Mutating a nanobody against a MarR-type protein

The target is an HTH marR-type domain-containing protein from Cellvibrionales, possibly just one domain of it: MNKPVAEESGSAQSLMGIPTAVDLLPYLMNRLTSKINRMWLLELRPHGLTIPRWQVLSILKVMDGCRIGELAEMAGSEQAVLSRVVDQMQRDGLIERRPAAEDSRATEVWITPSGDSLYQQLLPQAARHVDRLVRAFDDGEASQMAQSLEKMLDDIAGQ

The starting nanobody, numbered sequentially along the chain: QVQLVESGGGLVQAGGSLRLSCAASERIDSFYLMGWFRQAPGKEREFVAAITKNGRRTDYADSVKGRFTISRDNNKNTISLQMNSLKPEDTAVYYCAASRTPFGIGDEGFYRHWGQGTQVTVSS

Backbone model:
């Protein structure tokens, strides 16, 4: 035995103020997001897209006719920021706004045929992008990671 | 915590119909996906049907298309599954499930909230 108590990892690390791997999660997630977005933007830029614009297209493909507030929530964006993104995408013909049938003060966002066509064009690049991100993992590990992240998001939303 | 409670299960003859219902302990407005999965004895749980929050997208397992209809009633805070032309192979425990993400509509791994299940038994 080299040292008495110093080899008990959890207690010794906490007493010395050394962060554990779990303590680094906010740092790791933030740094990972930055690198992922930088990589993806290089693929998007030639098509006149940004990360937020791609997110809007992706969300509308699974839930067309979203309210702007819902779209902002699903994109992880402030509503004011997303509203400006939607303005630009509408100007570029990628989406359109419609008043909601049940409340004309509410605005729905719909993908246009041009927006859909651009989304479909980029699906191979999106698939390769995901493949690069999870290359170090087997399918089970990648799936588990996605489920763990979704679990964290769900728990935070219930707070 | 969210609680989902299924009802409407039972015993029915082949060719018959049942309507399942699922009530939630919180507003279902917070769930972008809700759906039904089922598990027969000795088999893996499988997707049956799902519906998005705004109701504009539904998806069905091939084995139930044309026979089952999912619906969502945000005013009553429920989803339902109308099951027509039932077959013995539809015999299973049926689970209501919900997700706070619109992605992965047929993938049970994206559904974080589950009911206890209701038994449906279809006799020959």
């Amino acid at each position: 035995m080299n040292k008495p108590v110093a080899e008990e990892s959890g207690s010794a690390q906490s007493l010395m103020g050394i962060p554990t791997a779990v303590d680094l999660l906010p740092y790791l997630m933030n740094r990972l997001t930055s690198k992922i977005n930088r990589m993806w933007l290089l693929e998007l830029r030639p098509h006149g897209l940004t990360i937020p614009r791609w997110q809007v297209l992706s969300i509308l493909k699974v839930m067309d006719g979203c309210r702007i507030g819902e779209l902002a929530e699903m994109a992880g964006s402030e509503q004011a920021v997303l509203s400006r993104v939607v303005d630009q995408m509408q100007r570029d013909g990628l989406i359109e706004r419609r008043p909601a049938a049940e409340d004309s003060r509410a605005t729905e966002v719909w993908i246009t045929p041009s927006g859909d066509s651009l989304y479909q064009q980029l699906l191979p690049q999106a698939a390769r992008h995901v493949d690069r991100l999870v290359r170090a993992f087997d399918d089970g590990e990648a799936s588990q990671m996605a489920q763990s992240l979704e679990k964290m998001l769900d728990d935070i939303a219930g707070q | 915590q969210v609680q989902l409670v299924e009802s409407g299960g039972g015993l029915v003859q082949a060719g018959g119909s049942l309507r399942l219902s699922c009530a939630a302990s919180e507003r279902i407005d917070s769930f972008y996906l809700m759906g039904w999965f089922r598990q027969a004895p000795g088999k893996e749980r499988e997707f049956v049907a799902a519906i998005t929050k705004n109701g504009r997208r539904t998806d069905y397992a091939d084995s139930v298309k044309g026979r089952f209809t999912i619906s969502r009633d945000n005013n009553k805070n429920t989803i339902s599954l109308q099951m027509n032309s039932l077959k013995p192979e539809d015999t299973a425990v049926y689970y209501c499930a919900a997700s706070r993400t619109p992605f992965g509509i047929g993938d049970e791994g994206f559904y974080r909230h589950w009911g206890q299940g209701t038994q449906v038994t279809v006799s020959s």

Every structure and effect described here comes from computer prediction, and none is measured.

In the L33A/T52I mutant, the predicted interaction with the target is weaker than in the starting design, our baseline. Position 33 in CDR1 makes no lasting contact as leucine or alanine. In CDR2, I52 rests against target M63 just as T52 does. The contacts do not explain the loss, though shrinking L33 may remove internal support for the loops.

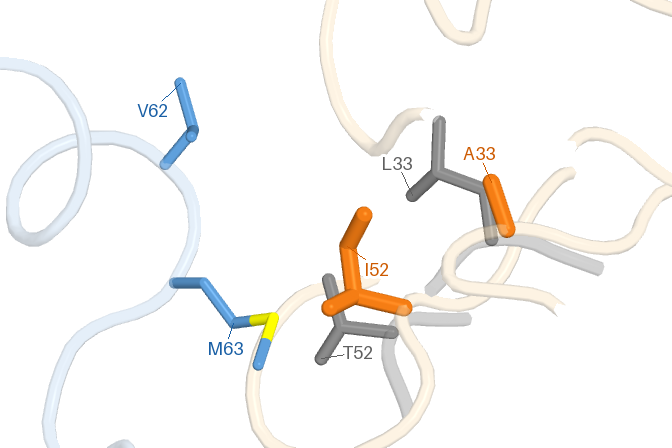
T52I and L33A are shown with target V62 and M63, with old side chains in gray, new ones in orange and target residues in blue. In every panel, a dashed line is a polar contact in that particular model; the text goes by what most predictions agree on, which may be fewer bonds.

Y32V/K53H pushes predicted binding sharply downward. In the baseline, Y32 lies against target M63, E73 and M74 and hydrogen bonds to E73, while K53 in CDR2 forms a salt bridge with target E70. The mutant cannot be placed reliably on the target. Valine lacks tyrosine's reach and hydroxyl, and histidine is mostly uncharged, so either mutation could be responsible.

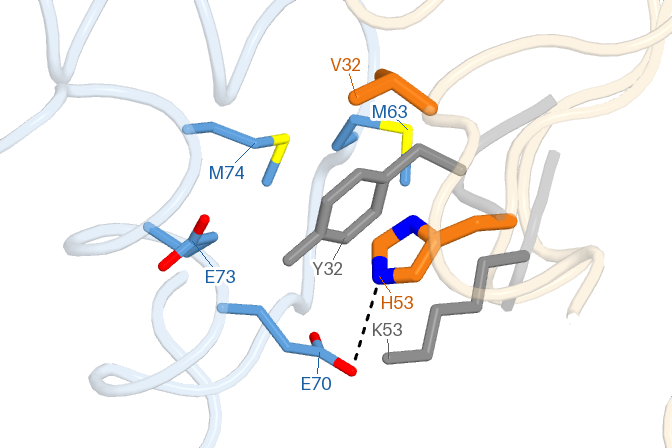
Y32V and K53H are shown beside target M63, E70, E73 and M74.

What R100H/F110K does in CDR3 is reduce predicted binding. R100 forms a salt bridge with target D154, which H100 replaces with a hydrogen bond. Binder F110 only grazes target E150, whereas K110 makes a salt bridge to it, and binder R112 gains one to D154. Extra charge pairs evidently do not guarantee a better design, perhaps because exposed ones must compete with water.

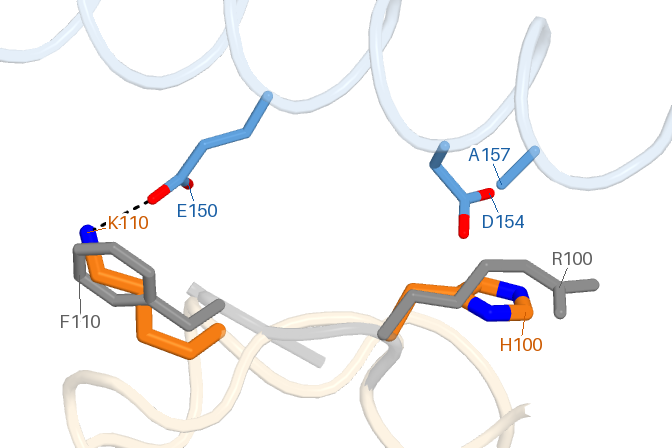
R100H and F110K are shown near target E150, D154 and A157.

With P102S/F103Q in place, the target is predicted to be engaged less well than by the baseline. These CDR3 residues cover a hydrophobic patch, P102 lying on target V62 and M74, and F103 on I59 and V62. S102 only brushes the patch and Q103 keeps no stable contact. Polar side chains seem a poor fit here, and a new contact between binder T101 and target E150 does not compensate.

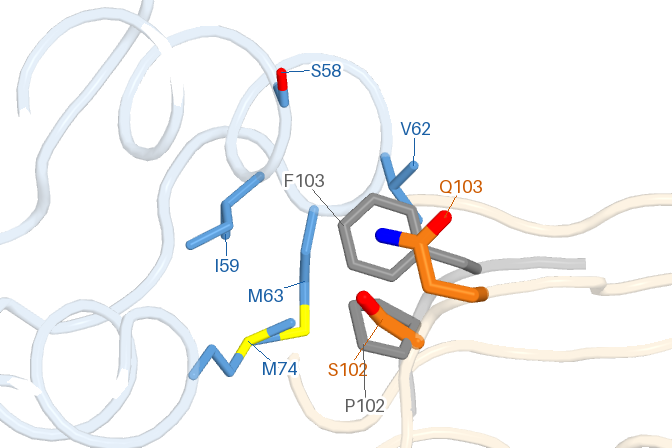
P102S and F103Q are shown with target S58, I59, V62, M63 and M74.

The binder with Y32V/N54Y/F103W is predicted to underperform the baseline by a wide margin, and its position on the target is uncertain. Besides losing the Y32 ring, it gives up N54 in CDR2, which touches target M63 and hydrogen bonds to the backbone of D64. Tyrosine may be too large for that job, and tryptophan may crowd the site of F103, but the three effects cannot be separated.

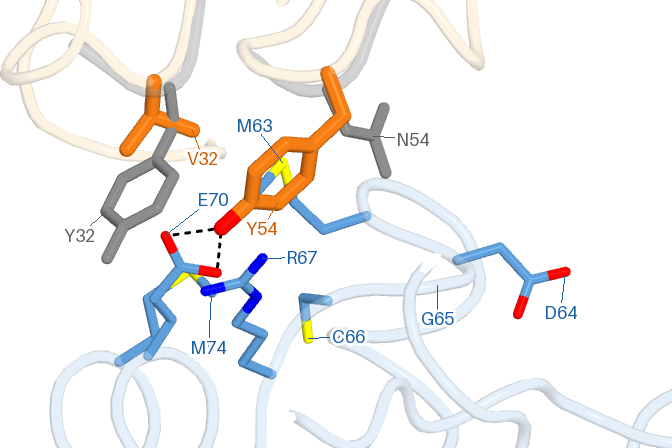
N54Y and Y32V are shown with target M63 through R67, E70 and M74.

P102D/F103H on the binder sends predicted binding far below the baseline. D102 still touches target M74 but loses V62, and H103 has no lasting contact. Binder T101 picks up target E150, while Y32 stops resting against E73. Placing a carboxylate beside a nonpolar surface probably costs more than serine does, since the charge must shed water without finding a partner.

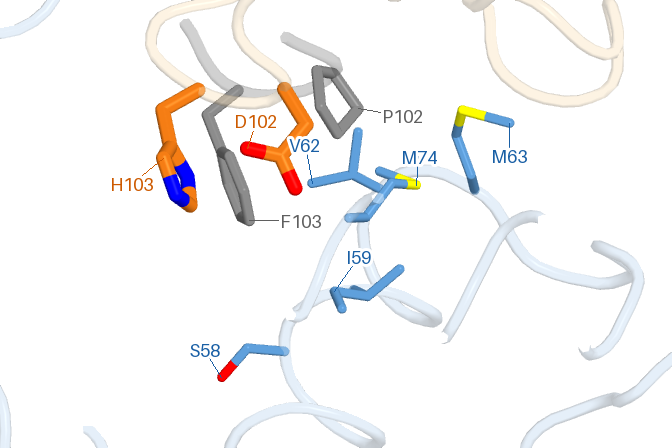
P102D and F103H are shown with target S58, I59, V62, M63 and M74.

In the R56G/R57Y mutant, the predicted interaction is greatly weakened, and no dependable binding arrangement emerges. R56 in CDR2 does three jobs: it hydrogen bonds to the backbone of target G65, forms a salt bridge with target E108 and lies against target W110. Glycine has no side chain for any of them. R57 only skims target V62, so the loss of R56 is the likelier cause.

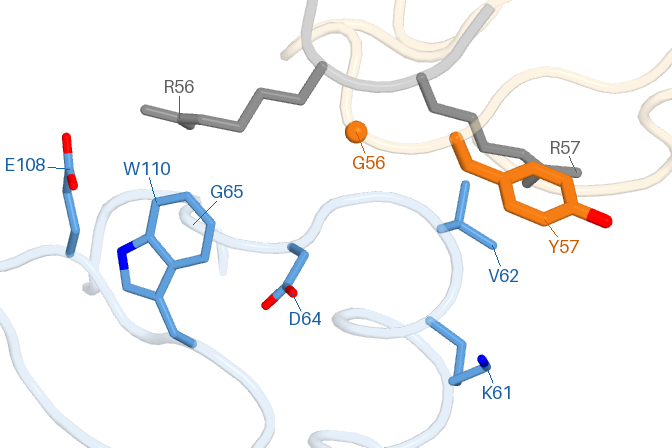
R56G and R57Y are shown with target K61, V62, D64, G65, E108 and W110.

Y32W/R56I/P102H drives predicted binding steeply downward, leaving the complex poorly defined. Tryptophan is aromatic but lacks the hydroxyl that Y32 offers target E73. Isoleucine cannot replace the salt bridge from R56 to target E108, and histidine puts a larger, polar ring where P102 meets target V62 and M74. Any of these could contribute.

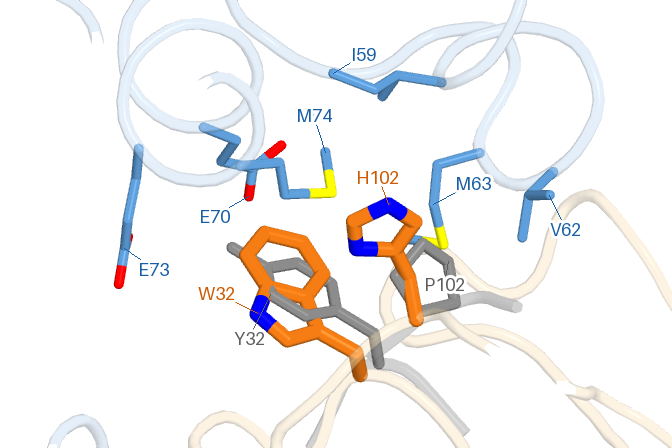
Y32W and P102H are shown with target I59, V62, M63, E70, E73 and M74.

The effect of F103I/R112E is a large reduction in predicted binding, with no reliable placement of the nanobody. R112 in CDR3 lies along target K151 and D154 and forms a salt bridge with E150. Glutamate would bring a negative charge to this acidic stretch of helix. Isoleucine keeps position 103 hydrophobic but may cover target I59 and V62 less well than a flat ring.

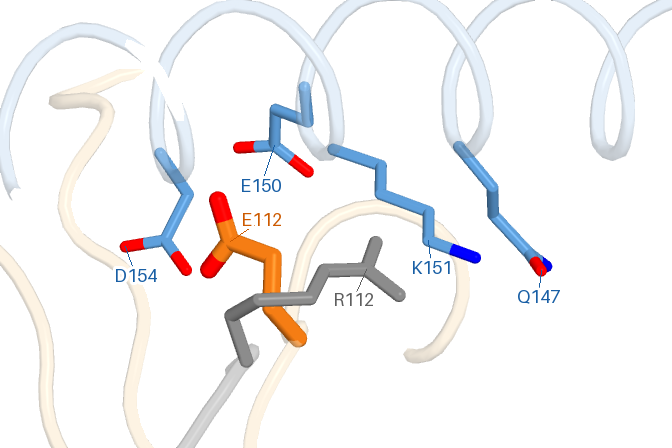
R112E is shown with target Q147, E150, K151 and D154.

With Y32G/R57Y/G109S in place, the modelled hold on the target is poorer than the baseline's. G32 retains only a glancing contact with target M63. However, Y57 spreads across target V62, M63 and D64, and binder K53 gains a salt bridge to E73, which may cushion the loss. In CDR3, S109 merely trades a faint contact with target Q147 for one with E150. Because R57Y sits on the target here, the earlier R56G/R57Y result points more strongly to R56G.

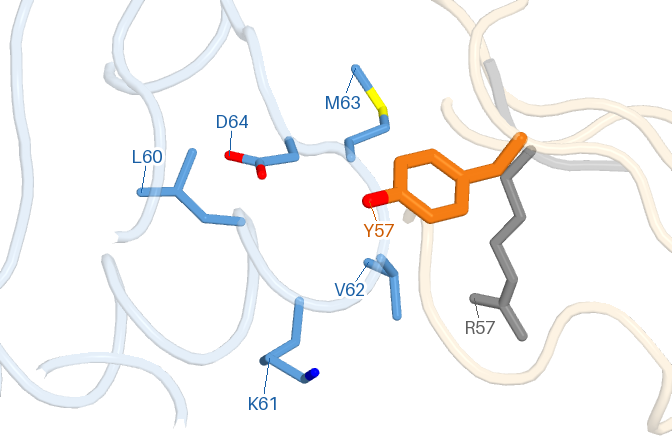
R57Y is shown with target L60, K61, V62, M63 and D64.

The binder with F103L/G109L/R112E falls short of the baseline in predicted binding. L103 keeps target V62 but loses I59, and E112 sits close to the like charges of target E150 and D154. Binder P102 also loses V62, and Y32 no longer rests on E73. In return, L109 lies against target S143 and Q147, binder R57 reaches V62 and the K61 backbone, and T101 hydrogen bonds to E150. These gains may explain why the drop is smaller than with F103I/R112E.

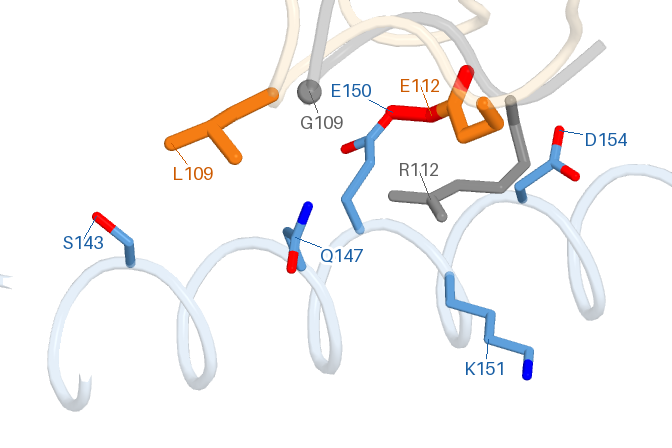
R112E and G109L are shown with target S143, Q147, E150, K151 and D154.

R56G/G109T on the binder takes predicted binding far down, and the mutant finds no convincing position on the target. G109 has only a faint contact with target Q147 to lose, and mutants with serine or leucine there still settle on the target. Suspicion again falls on removing R56 and its links to target G65, E108 and W110.

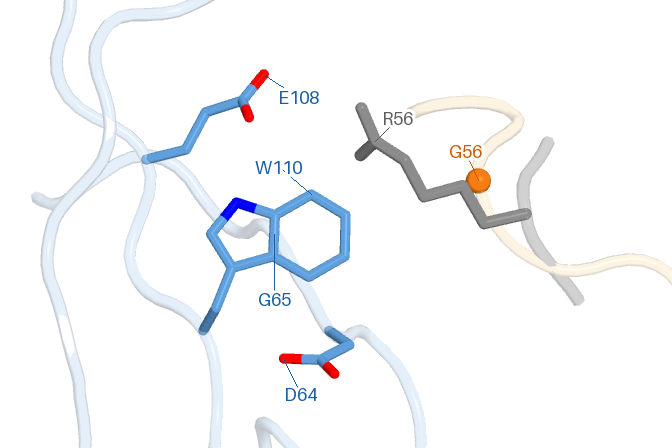
R56G is shown with target D64, G65, E108 and W110.

In the Y32T/N54G/R112F mutant, the predicted interaction is much weaker and its geometry is uncertain. All three loops give up a polar contact from the baseline: Y32 to target E73, N54 to the D64 backbone, and R112 to E150. The combined loss may be too much, although no single mutation can be blamed.

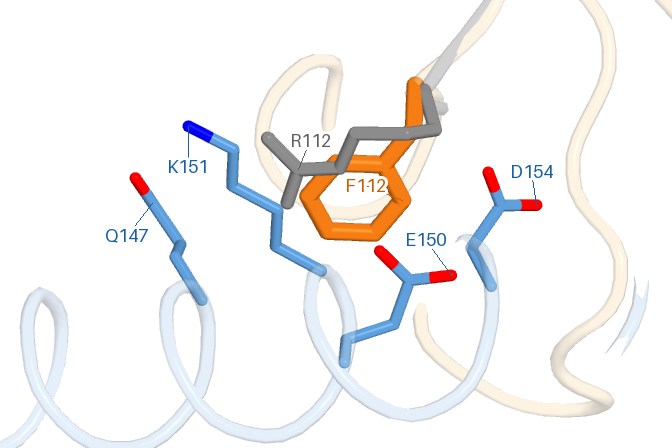
R112F is shown with target Q147, E150, K151 and D154, with the mutant laid onto the baseline's pose.

K53R/R57V moves predicted binding strongly downward, again without a trustworthy arrangement. This is surprising, because arginine preserves the charge that K53 pairs with target E70, and R57 hardly meets target V62. The baseline contacts offer no clear explanation. Arginine's broader tip might fit poorly, or valine might alter the shape of CDR2.

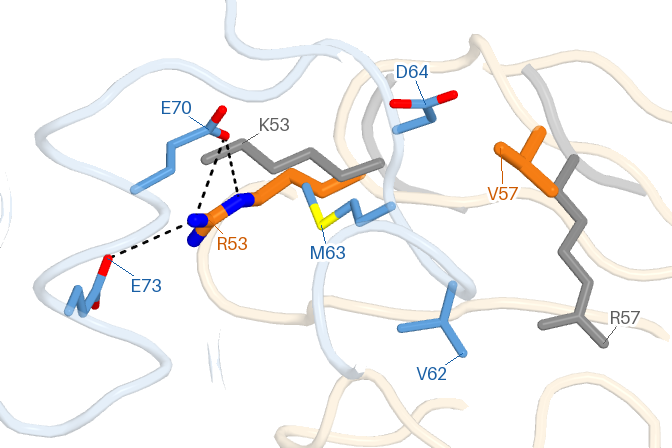
K53R and R57V are shown with target V62, M63, D64, E70 and E73.

What F110M/R112I does is boost predicted binding. M110 settles against target E150, which F110 only grazes. I112 gives up the salt bridge but lies along target E150, K151 and D154, and binder R57 closes onto V62. Charged side chains have nonpolar stems, and covering these may matter more here than that salt bridge. Both mutations are carried into the new baseline.

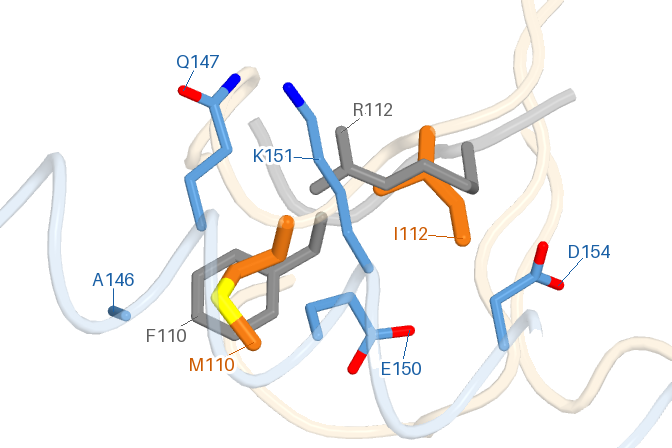
R112I and F110M are shown with target A146, Q147, E150, K151 and D154.

With S99K/M110L/I112R in place, the target is predicted to be engaged better still. In CDR3, S99 hydrogen bonds to target E150, and K99 turns this into a salt bridge. L110 extends the contact from E150 to A146 and Q147. The restored R112 touches the same three residues as I112, without regaining its original salt bridge. Binder T101 also touches and hydrogen bonds to E150, and N54 rests on M63. The gain plausibly combines charge pairing with broader coverage of the helix, and this mutant becomes the baseline.

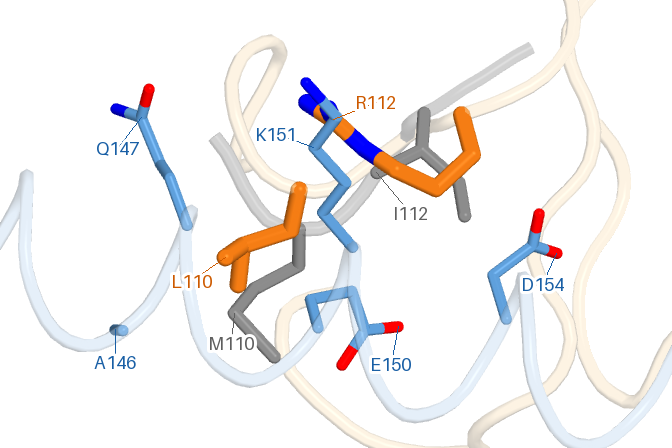
I112R and M110L are shown with target A146, Q147, E150, K151 and D154.

The binder with T101N/I105R is predicted to outbind that baseline. N101 keeps the hydrogen bond to target E150 but loses threonine's wider contact, and position 105 in CDR3 has no lasting contact before or after. The gains appear elsewhere: binder Y32 reaches target E70, R57 hydrogen bonds to the V62 backbone, and P102 touches M63 as K53 leaves it. The loops may settle differently, though the contacts do not show which mutation helps. Both are kept in the baseline.

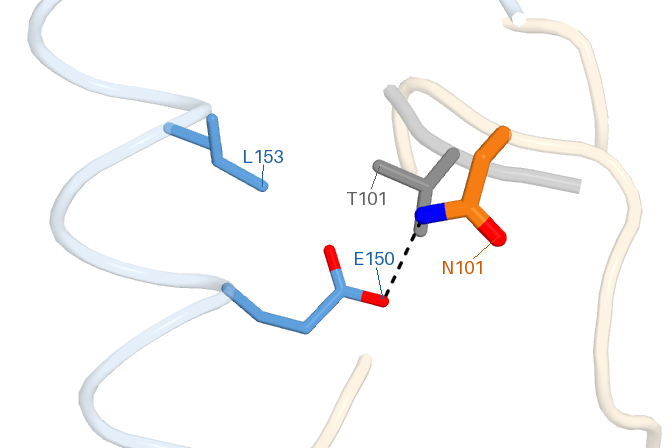
T101N is shown with target E150 and L153.

K99E/N101G/D107Y on the binder puts predicted binding far below the baseline, with no reliable placement. E99 would face target E150 with a like charge in place of a salt bridge, and G101 has no side chain to hydrogen bond to it. D107 in CDR3 only brushes target S143 and Q147, so the two changes around E150 are the likelier cause, though the added tyrosine could contribute.

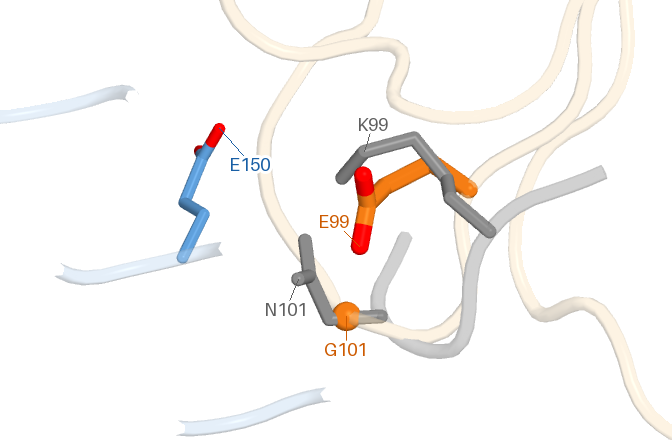
K99E and N101G are shown with target E150.

The best design is therefore the baseline reached with T101N/I105R. It differs from the start by S99K/T101N/I105R/F110L, all in CDR3, and has a confidently modelled interface and much better predicted binding.

Its sequence is: QVQLVESGGGLVQAGGSLRLSCAASERIDSFYLMGWFRQAPGKEREFVAAITKNGRRTDYADSVKGRFTISRDNNKNTISLQMNSLKPEDTAVYYCAAKRNPFGRGDEGLYRHWGQGTQVTVSS

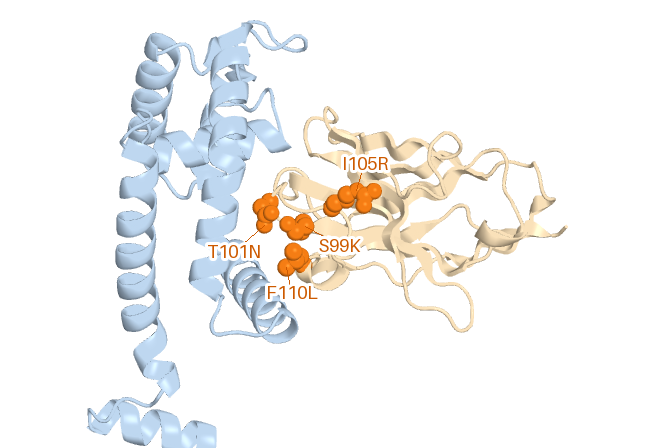
The final complex is shown with the target in pale blue, the binder in pale orange and the side chains that differ from the start as orange spheres.

The predictions favor a binder that covers the target's hydrophobic patch at I59, V62, M63 and M74 with compact P102 and aromatic F103, while Y32 adds a ring and a hydrogen bond to target E73. Around this patch, they favor keeping lysine at binder position 53 for target E70, asparagine at 54 for the D64 backbone, and arginine at 56 for target G65, E108 and W110. Binder T52 and R57 complete the contact with target M63 and V62.

Along the target's acidic helix, the predictions favor positive charges and hydrogen bond donors: binder K99 and N101 for E150, and R100 and H113 for D154. A flexible nonpolar residue suits binder position 110, with leucine covering the most, and both arginine and isoleucine at 112 appear in improved designs.

They disfavor polar replacements at binder positions 102 and 103, negative charges at 99 or 112, and the removal of Y32 or R56. Since every mutant changes several residues, these preferences are inferences, firmest where different combinations point the same way.